# Designing a minibinder against an SMI1/KNR4 family protein

The target is an SMI1/KNR4 family protein from Bacillales: MIKLKALLSLKKSLNQNKLIVQREEGYIAEEIFHFFPRASEKEINKLPEYTPKDLIAFLRLHNGADLFVHPENGGGTHLFSVEEIVEHQEIWDCPEGFTPIGTGMDGLWIVCQTENRESERNFIWIGEFMSFEDEFEKTSLDFSTWFERFILAQGSSFWEWGRE

The starting design is a 91-residue minibinder: SLSQDIKEQLVEIYRAIKAANNDPSVDPEELAFQIEQQIEQTLQSLSREEKIKYLEFTIKVVEGMQANSPRGKKLKKMVLDILRRALEEVR

Backbone model:
């Protein structure tokens, strides 16, 4: 079974799809989560060939999700449904072996490697400003580990914490 | 190409909303009109099928953009209204 313990823990912490989080300058916000119904196997079969198994396991539970959505300001993180993954792959000129799987705050693209790698896992990468075709930031985390750290960091861009 | 047109428009919209969020001197109506002109120019070169893809995809991404100020919220609403009206005209 794919390790999605952070998803279970998060769901137990929600109150009617909401979580109280602490933001910059001590703001307390009640942020919204939506987990969409599972993807069918017909939908799953549309994914790029080397889509990681842990991402597929997530999609078999939820065909996309909205995470940490501010009730008045919007934003947050949107993890794509299978249909959206395919649509973004057609529109967004990602380098071969990369597939967009979500958007974050301020236009960040959450990108997953989808290539045949012999001894290495397919990792999550981050693109900026939607026009960021050639400059992905490597997280060196697979999807399940990235998701766990993202939840623990309350939806913040934890991969940037070591920069400058 | 269609992907280039979409990416350029999204960058302009994102940049405009960020400016409206952070700078009280920004005029959201002026930015919305500039964006509208860009959209109209792009649509002139697209087929009906391309217009639908361009508009639907752009709407989905803009809906997820954060707007945390009255100016930013106004701009986001105006941009979404422009896109949605254009989509209705194409359909």
């Amino acid at each position: 079974m794919i390790k999605l313990k952070a998803l279970l823990s998060l769901k137990k912490s929600l109150n009617q799809n909401k979580l109280i989080v602490q933001r910059e300058e001590g703001y307390i916000a009640e942020e919204i989560f939506h987990f969409f119904p599972r993807a069918s196997e017909k939908e799953i079969n549309k994914l790029p060939e080397y889509t990681p198994k842990d991402l597929i396991a997530f999609l078999r539970l939820h065909n996309g999700a909205d995470l940490f959505v501010h009730p008045e300001n919007g934003g947050g993180t949107h993890l794509f449904s299978v249909e959206e993954i395919v649509e973004h792959q057609e529109i967004w000129d990602c380098p071969e072996g990369f597939t967009p799987i979500g958007t974050g705050m301020d236009g960040l693209w959450i990108v997953c490697q989808t290539e045949n790698r012999e001894s290495e896992r397919n990792f999550i990468w981050i693109g900026e400003f939607m026009s960021f075709e050639d400059e992905f930031e490597k997280t060196s985390l697979d999807f399940s580990t990235w998701f766990e750290r993202f939840i623990l960091a309350q939806g913040s861009s934890f991969w940037e914490w070591g920069r400058e | 190409s269609l992907s280039q047109d979409i990416k350029e428009q999204l960058v302009e919209i994102y940049r405009a909303i960020k400016a409206a969020n952070n700078d009280p001197s920004v005029d959201p109506e002026e930015l919305a009109f500039q964006i509208e002109q860009q959209i109209e120019q792009t649509l002139q070169s697209l087929s009906r099928e391309e217009k639908i893809k361009y508009l639907e995809f752009t709407i989905k991404v803009v809906e997820g953009m954060q707007a945390n100020s009255p100016r930013g919220k106004k701009l986001k609403k105006m941009v979404l209204d422009i896109l949605r009206r254009a989509l209705e005209e194409v359909r």

All structures and outcomes here are computational predictions, and none has been measured.

## 1. S3K+K73L

Binder S3 rests on the target's I91 and hydrogen-bonds to its D93, while binder K73 hydrogen-bonds to target N73. Does S3K+K73L improve or worsen predicted binding?

Neither; it looks neutral, and the starting design remains the incumbent, the best so far. K3 trades the D93 bond for one to the target's E90 backbone. L73 still touches N73 but cannot hydrogen-bond, and binder A67 and N68 lose contact with that residue. Gains and losses may cancel.

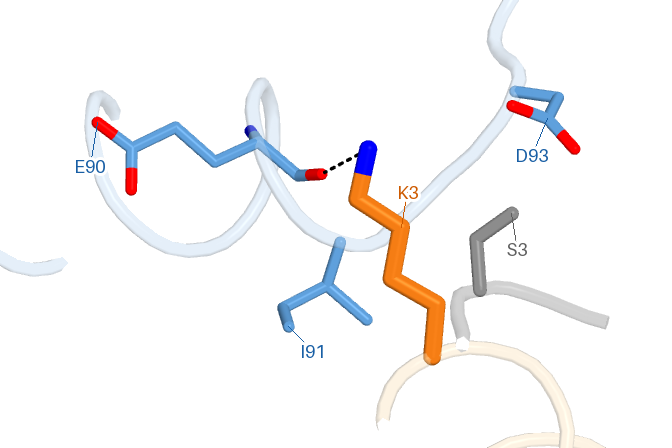
S3K, with the old side chain in gray, the new one in orange, and target E90, I91 and D93 in blue. In every panel, a dashed line is a polar contact in that particular model; only those that persist from model to model count as bonds in the text.

## 2. F57M+K60Y

On the binder's third helix, F57 lies against target E87, H88 and I91, and K60 forms a salt bridge with E87. Is the F57M+K60Y version expected to bind better than the incumbent?

No, it is predicted to be far poorer. There is no reliable bound structure to inspect, but giving up both a broad aromatic surface and a charge pair plausibly loosens the grip on this target helix.

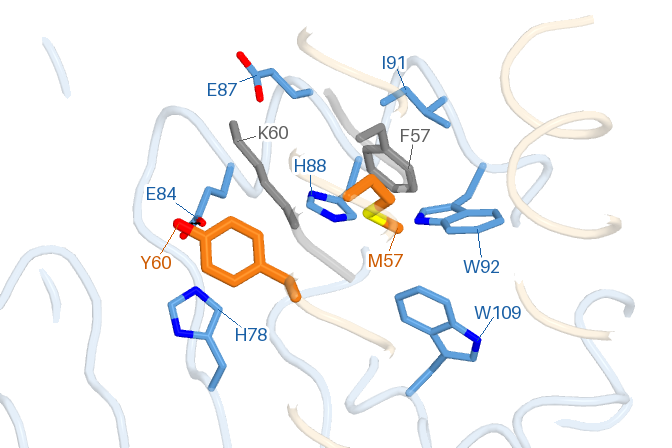
F57M+K60Y near target E87, H88 and I91.

## 3. I6Q+Q66R

Binder I6, on the first helix, contacts target I91, and the binder's loop residue Q66 touches target N73 and G75. Is I6Q+Q66R modelled as stronger, weaker or unchanged?

Weaker. Again the model cannot place the binder with confidence. A polar glutamine may suit I91's hydrocarbon side chain poorly, though either substitution could be responsible.

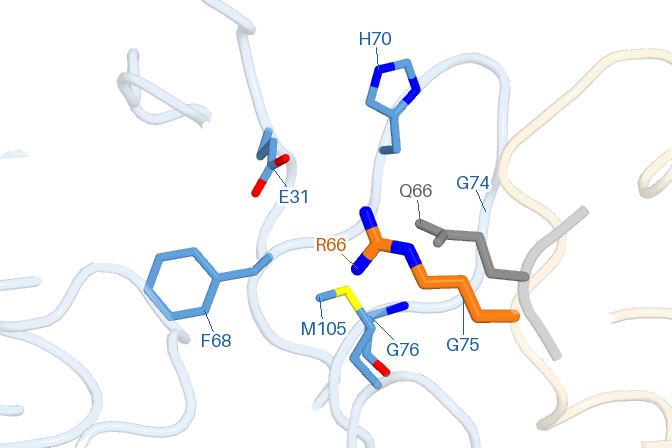
Q66R near target G74, G75 and M105.

## 4. K7R+K73R

Binder K7 leans on target W92 and pairs with the acidic D93 and E133. Binder K73, on the fourth helix, bonds to target N73. Is K7R+K73R favourable or unfavourable for predicted binding?

Favourable, and this becomes the incumbent. R7 loses E133 but keeps W92 and D93, adding packing and a backbone hydrogen bond at target I91. R73 keeps the N73 bond and gains a salt bridge to target E72, while binder Y14 picks up target M130. Arginine's flat tip probably helps by offering more hydrogen bonds for the same charge.

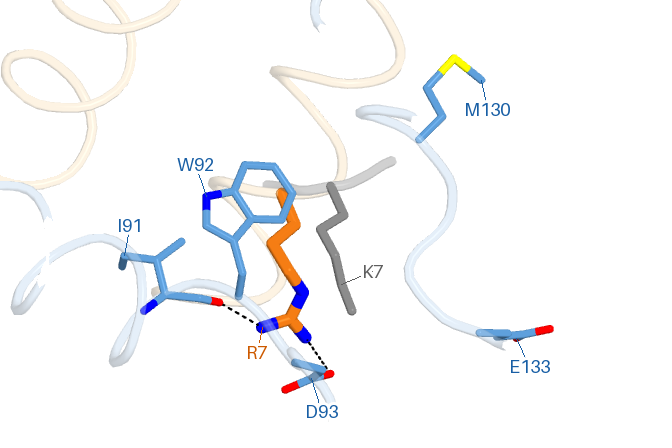
K7R among target I91, W92, D93 and E133.

## 5. K76R+E88A

Neither K76 nor E88, both on the binder's fourth helix, touches the target consistently. By best estimate, does K76R+E88A strengthen, weaken or preserve binding?

It strengthens binding, by this estimate, and both substitutions carry forward. R76 hydrogen-bonds to the backbone of target E72 and N73, while A88 makes no lasting contact. The new bonds are a plausible explanation, but shedding a negative charge could also help against an acidic target.

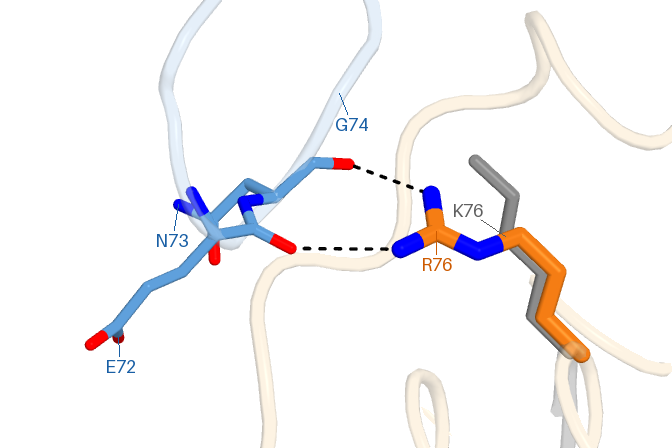
K76R beside target E72, N73 and G74.

## 6. S3R+R7E

Binder S3 now touches only target I91, and R7 engages I91, W92 and D93. What does S3R+R7E do to predicted binding?

It impairs it severely. The binder shifts: R3 spreads across I91, W92 and D93, but E7 retains only W92, and binder K60 loses its salt bridge to target E87. Reversing the charge next to D93 is a likely cause, and an arginine one turn away does not make up for it.

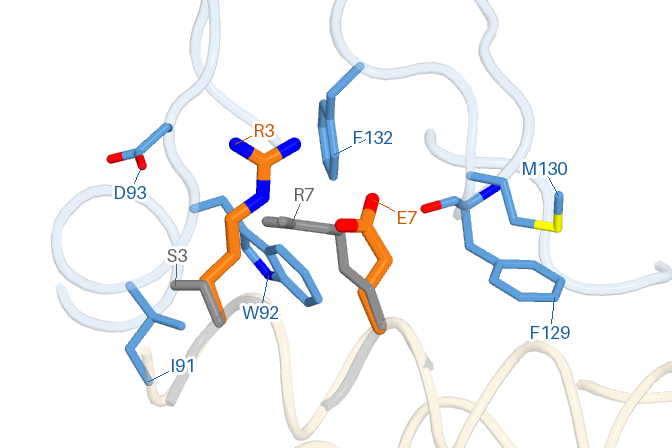
S3R+R7E near target I91, W92 and D93, with the old binder laid onto the new pose.

## 7. S3N+G64H

Binder S3 sits against target I91, and G64, at the end of the third helix, only grazes target G75. Does S3N+G64H improve or worsen modelled binding?

It improves it, giving a new incumbent. N3 keeps I91 and bonds to the target's E90 backbone. H64 meets target H78, supplying a ring where glycine had no side chain. Both additions could contribute, although K3 made the same contacts as N3 in a neutral trial.

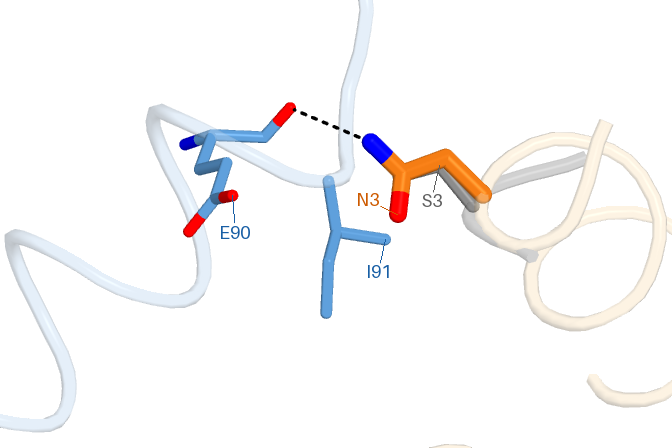
S3N beside target E90 and I91.

## 8. M65R+N68F

In the binder's loop, M65 rests on target F129 and N68 just brushes target N73. Is M65R+N68F expected to be a better binder than the incumbent?

No, it is predicted to be poorer. R65 leaves F129 for target D106, bonding to its backbone, and F68 settles against N73. Losing nonpolar cover on F129 may cost more than these contacts return.

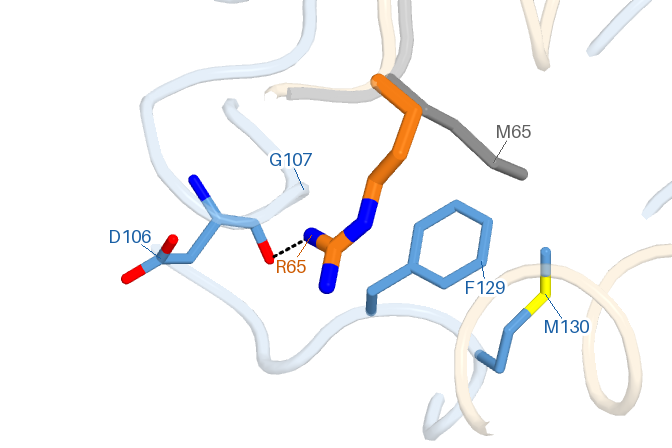
M65R near target D106 and F129.

## 9. Q66E+R73E

Binder Q66 touches target G75, while binder R73 lies against target E72 and bonds to N73. Does Q66E+R73E come out stronger, weaker or unchanged in the prediction?

Weaker. E66 gains target M105 and a bond to the D106 backbone, but sits near D106's negative charge. E73 loses E72 and the N73 bond, and binder A67 and R76 also lose their bonds to N73. Two added acids probably clash electrostatically with these acidic loops.

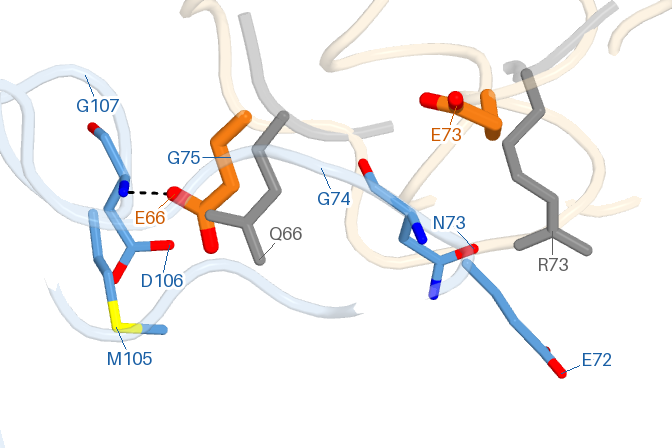
Q66E+R73E near target E72, N73, M105 and D106.

## 10. R7L+L10H

Binder R7 holds target I91, W92 and D93, and L10, one turn along, contacts target W92 and M130. Is R7L+L10H computed to be favourable or unfavourable?

Strongly unfavourable. L7 keeps only W92, and H10 has no consistent partner. Scattered gains elsewhere, including binder V11 on target F129, do not compensate. This patch seems to want charge near D93 and hydrocarbon near M130, and the pair removes both.

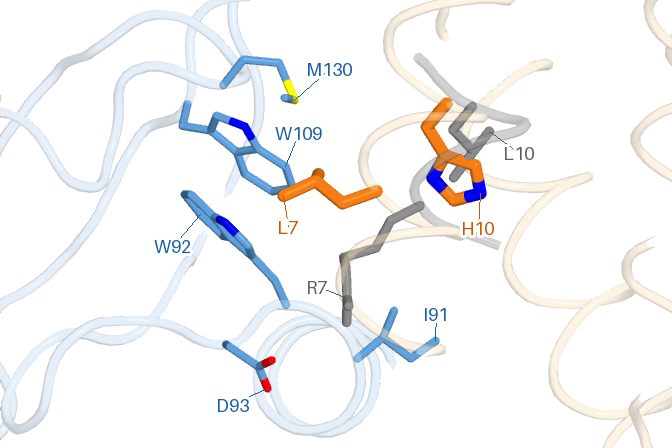
R7L+L10H near target W92, D93 and M130.

## 11. V61D+Q66R

Binder V61, on the third helix, contacts target F129, and binder Q66 touches target G75. Would you estimate that V61D+Q66R strengthens, weakens or preserves binding?

It weakens binding, by this estimate. R66 adds target M105 and a salt bridge to D106, while D61 leaves F129 and bonds to target H88. Putting a charge in place of a hydrophobic contact may outweigh the new bridge, though Q66R has now appeared in two losing pairs and could share the blame.

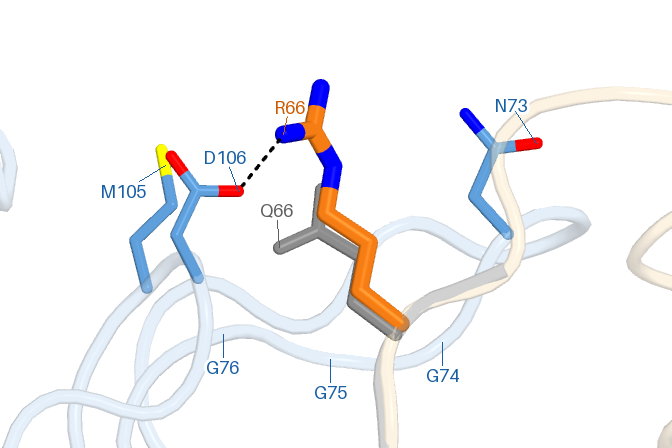
Q66R near target G75, M105 and D106.

## 12. I6V+R73Q

Binder I6 contacts target I91, and binder R73 engages target E72 and N73. What is the predicted effect of I6V+R73Q?

It impairs binding. V6 still reaches I91, and Q73 bonds to N73 and the E72 backbone, so the contacts alone explain little. A smaller hydrophobic surface or the missing positive charge may matter.

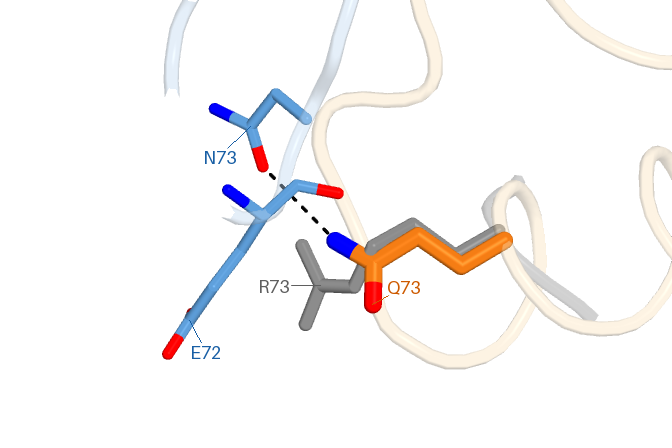
R73Q beside target E72 and N73.

## 13. L10F+V61I

Binder L10 lies against target W92 and M130, and V61 against target F129. Does L10F+V61I improve or worsen predicted binding?

It worsens it. F10 keeps W92 but swaps M130 for F129, while I61 moves from F129 to target H88. Both remain hydrophobic, which suggests that size and shape matter here too.

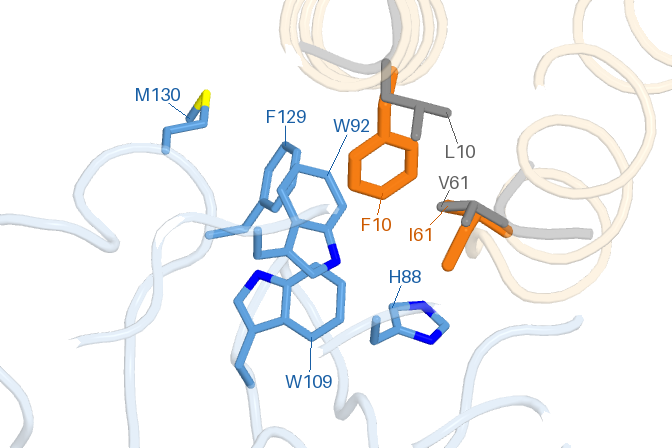
L10F+V61I among target H88, W92, F129 and M130.

## 14. Y14M+V61Y

On the binder's first helix, Y14 bonds to the target's D106 backbone and contacts G107 and F129, which binder V61 also touches. Is Y14M+V61Y expected to bind better than the incumbent?

No, it is predicted to be much poorer. M14 keeps only F129. Y61 contacts target H88, T103 and F129 and bonds to H88, while binder N3, I6 and R7 rearrange around target I91. The lost Y14 bond and crowding by the new ring are both plausible causes.

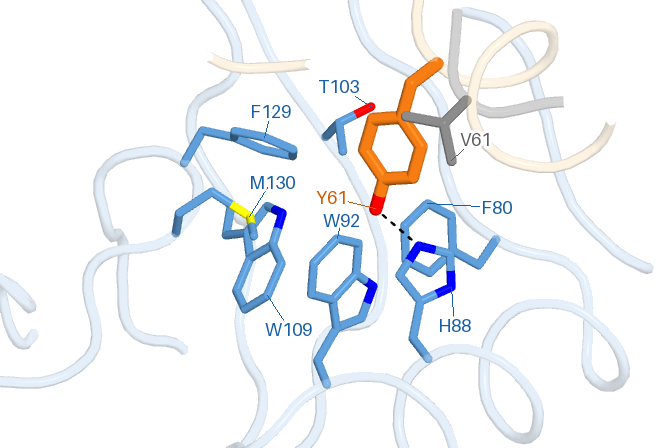
V61Y among target H88, T103 and F129.

## 15. H64V+R73L

Binder H64 meets target H78, and binder R73 contacts target E72 and bonds to N73. Is H64V+R73L modelled as stronger, weaker or unchanged?

Much weaker. V64 still touches H78, but L73 loses E72 and the N73 bond. Leucine at 73 was tolerated in the first trial, with another partner and in place of lysine, so the drop may reflect losing arginine's extra reach, histidine's ring, or both.

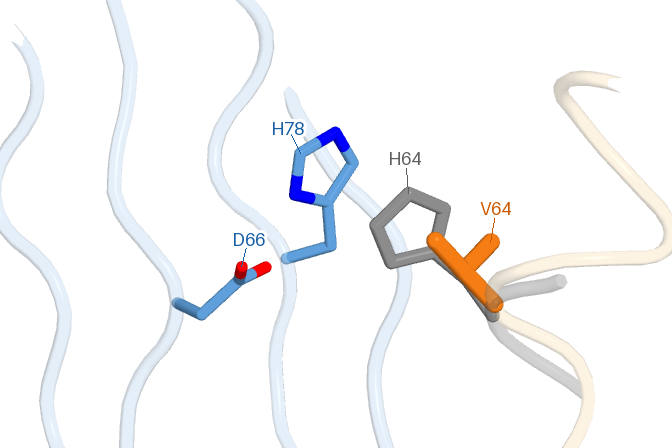
H64V near target D66 and H78.

## What this target wants

The best design comes from trial 7 and carries S3N+K7R+G64H+K73R+K76R+E88A. It is predicted to bind far better than the start, with a confidently modelled interface.

Its sequence is: SLNQDIREQLVEIYRAIKAANNDPSVDPEELAFQIEQQIEQTLQSLSREEKIKYLEFTIKVVEHMQANSPRGRKLRKMVLDILRRALAEVR

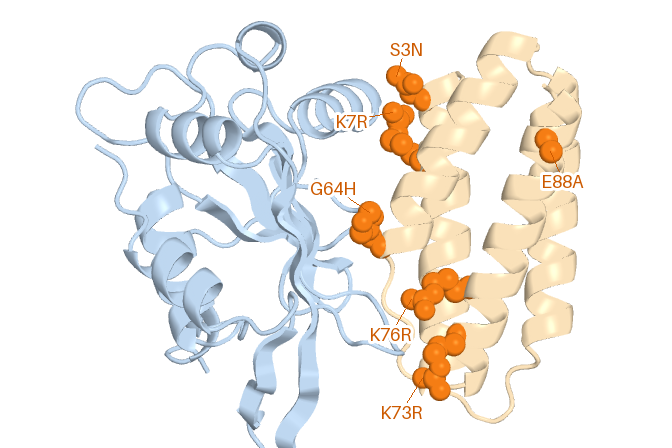
The final complex, with the target pale blue, the binder pale orange and the substituted side chains as orange spheres.

Every trial changes two residues, so single-position preferences are inferences.

The predictions favour a closely fitted hydrophobic centre. Binder I6 and F57 cover target I91, L10 and V11 meet M130, and V61 and M65 cover F129. Binder Y14 adds both a ring against F129 and a hydroxyl for the D106 backbone, while H64 offers a ring to target H78.

Around that centre, they favour positive charges and hydrogen-bond donors. Binder R7 pairs with target D93, K53 with E90 and K60 with E87, and N3 bonds to the E90 backbone. Binder R73, R76 and the A67 backbone hold the target loop at N73.

The predictions argue against acids at binder positions 7, 61, 66 and 73, against replacing the arginines at 7 and 73, and against polar or bulkier residues in the hydrophobic centre. A new salt bridge or hydrogen bond does not rescue designs that give up that packing.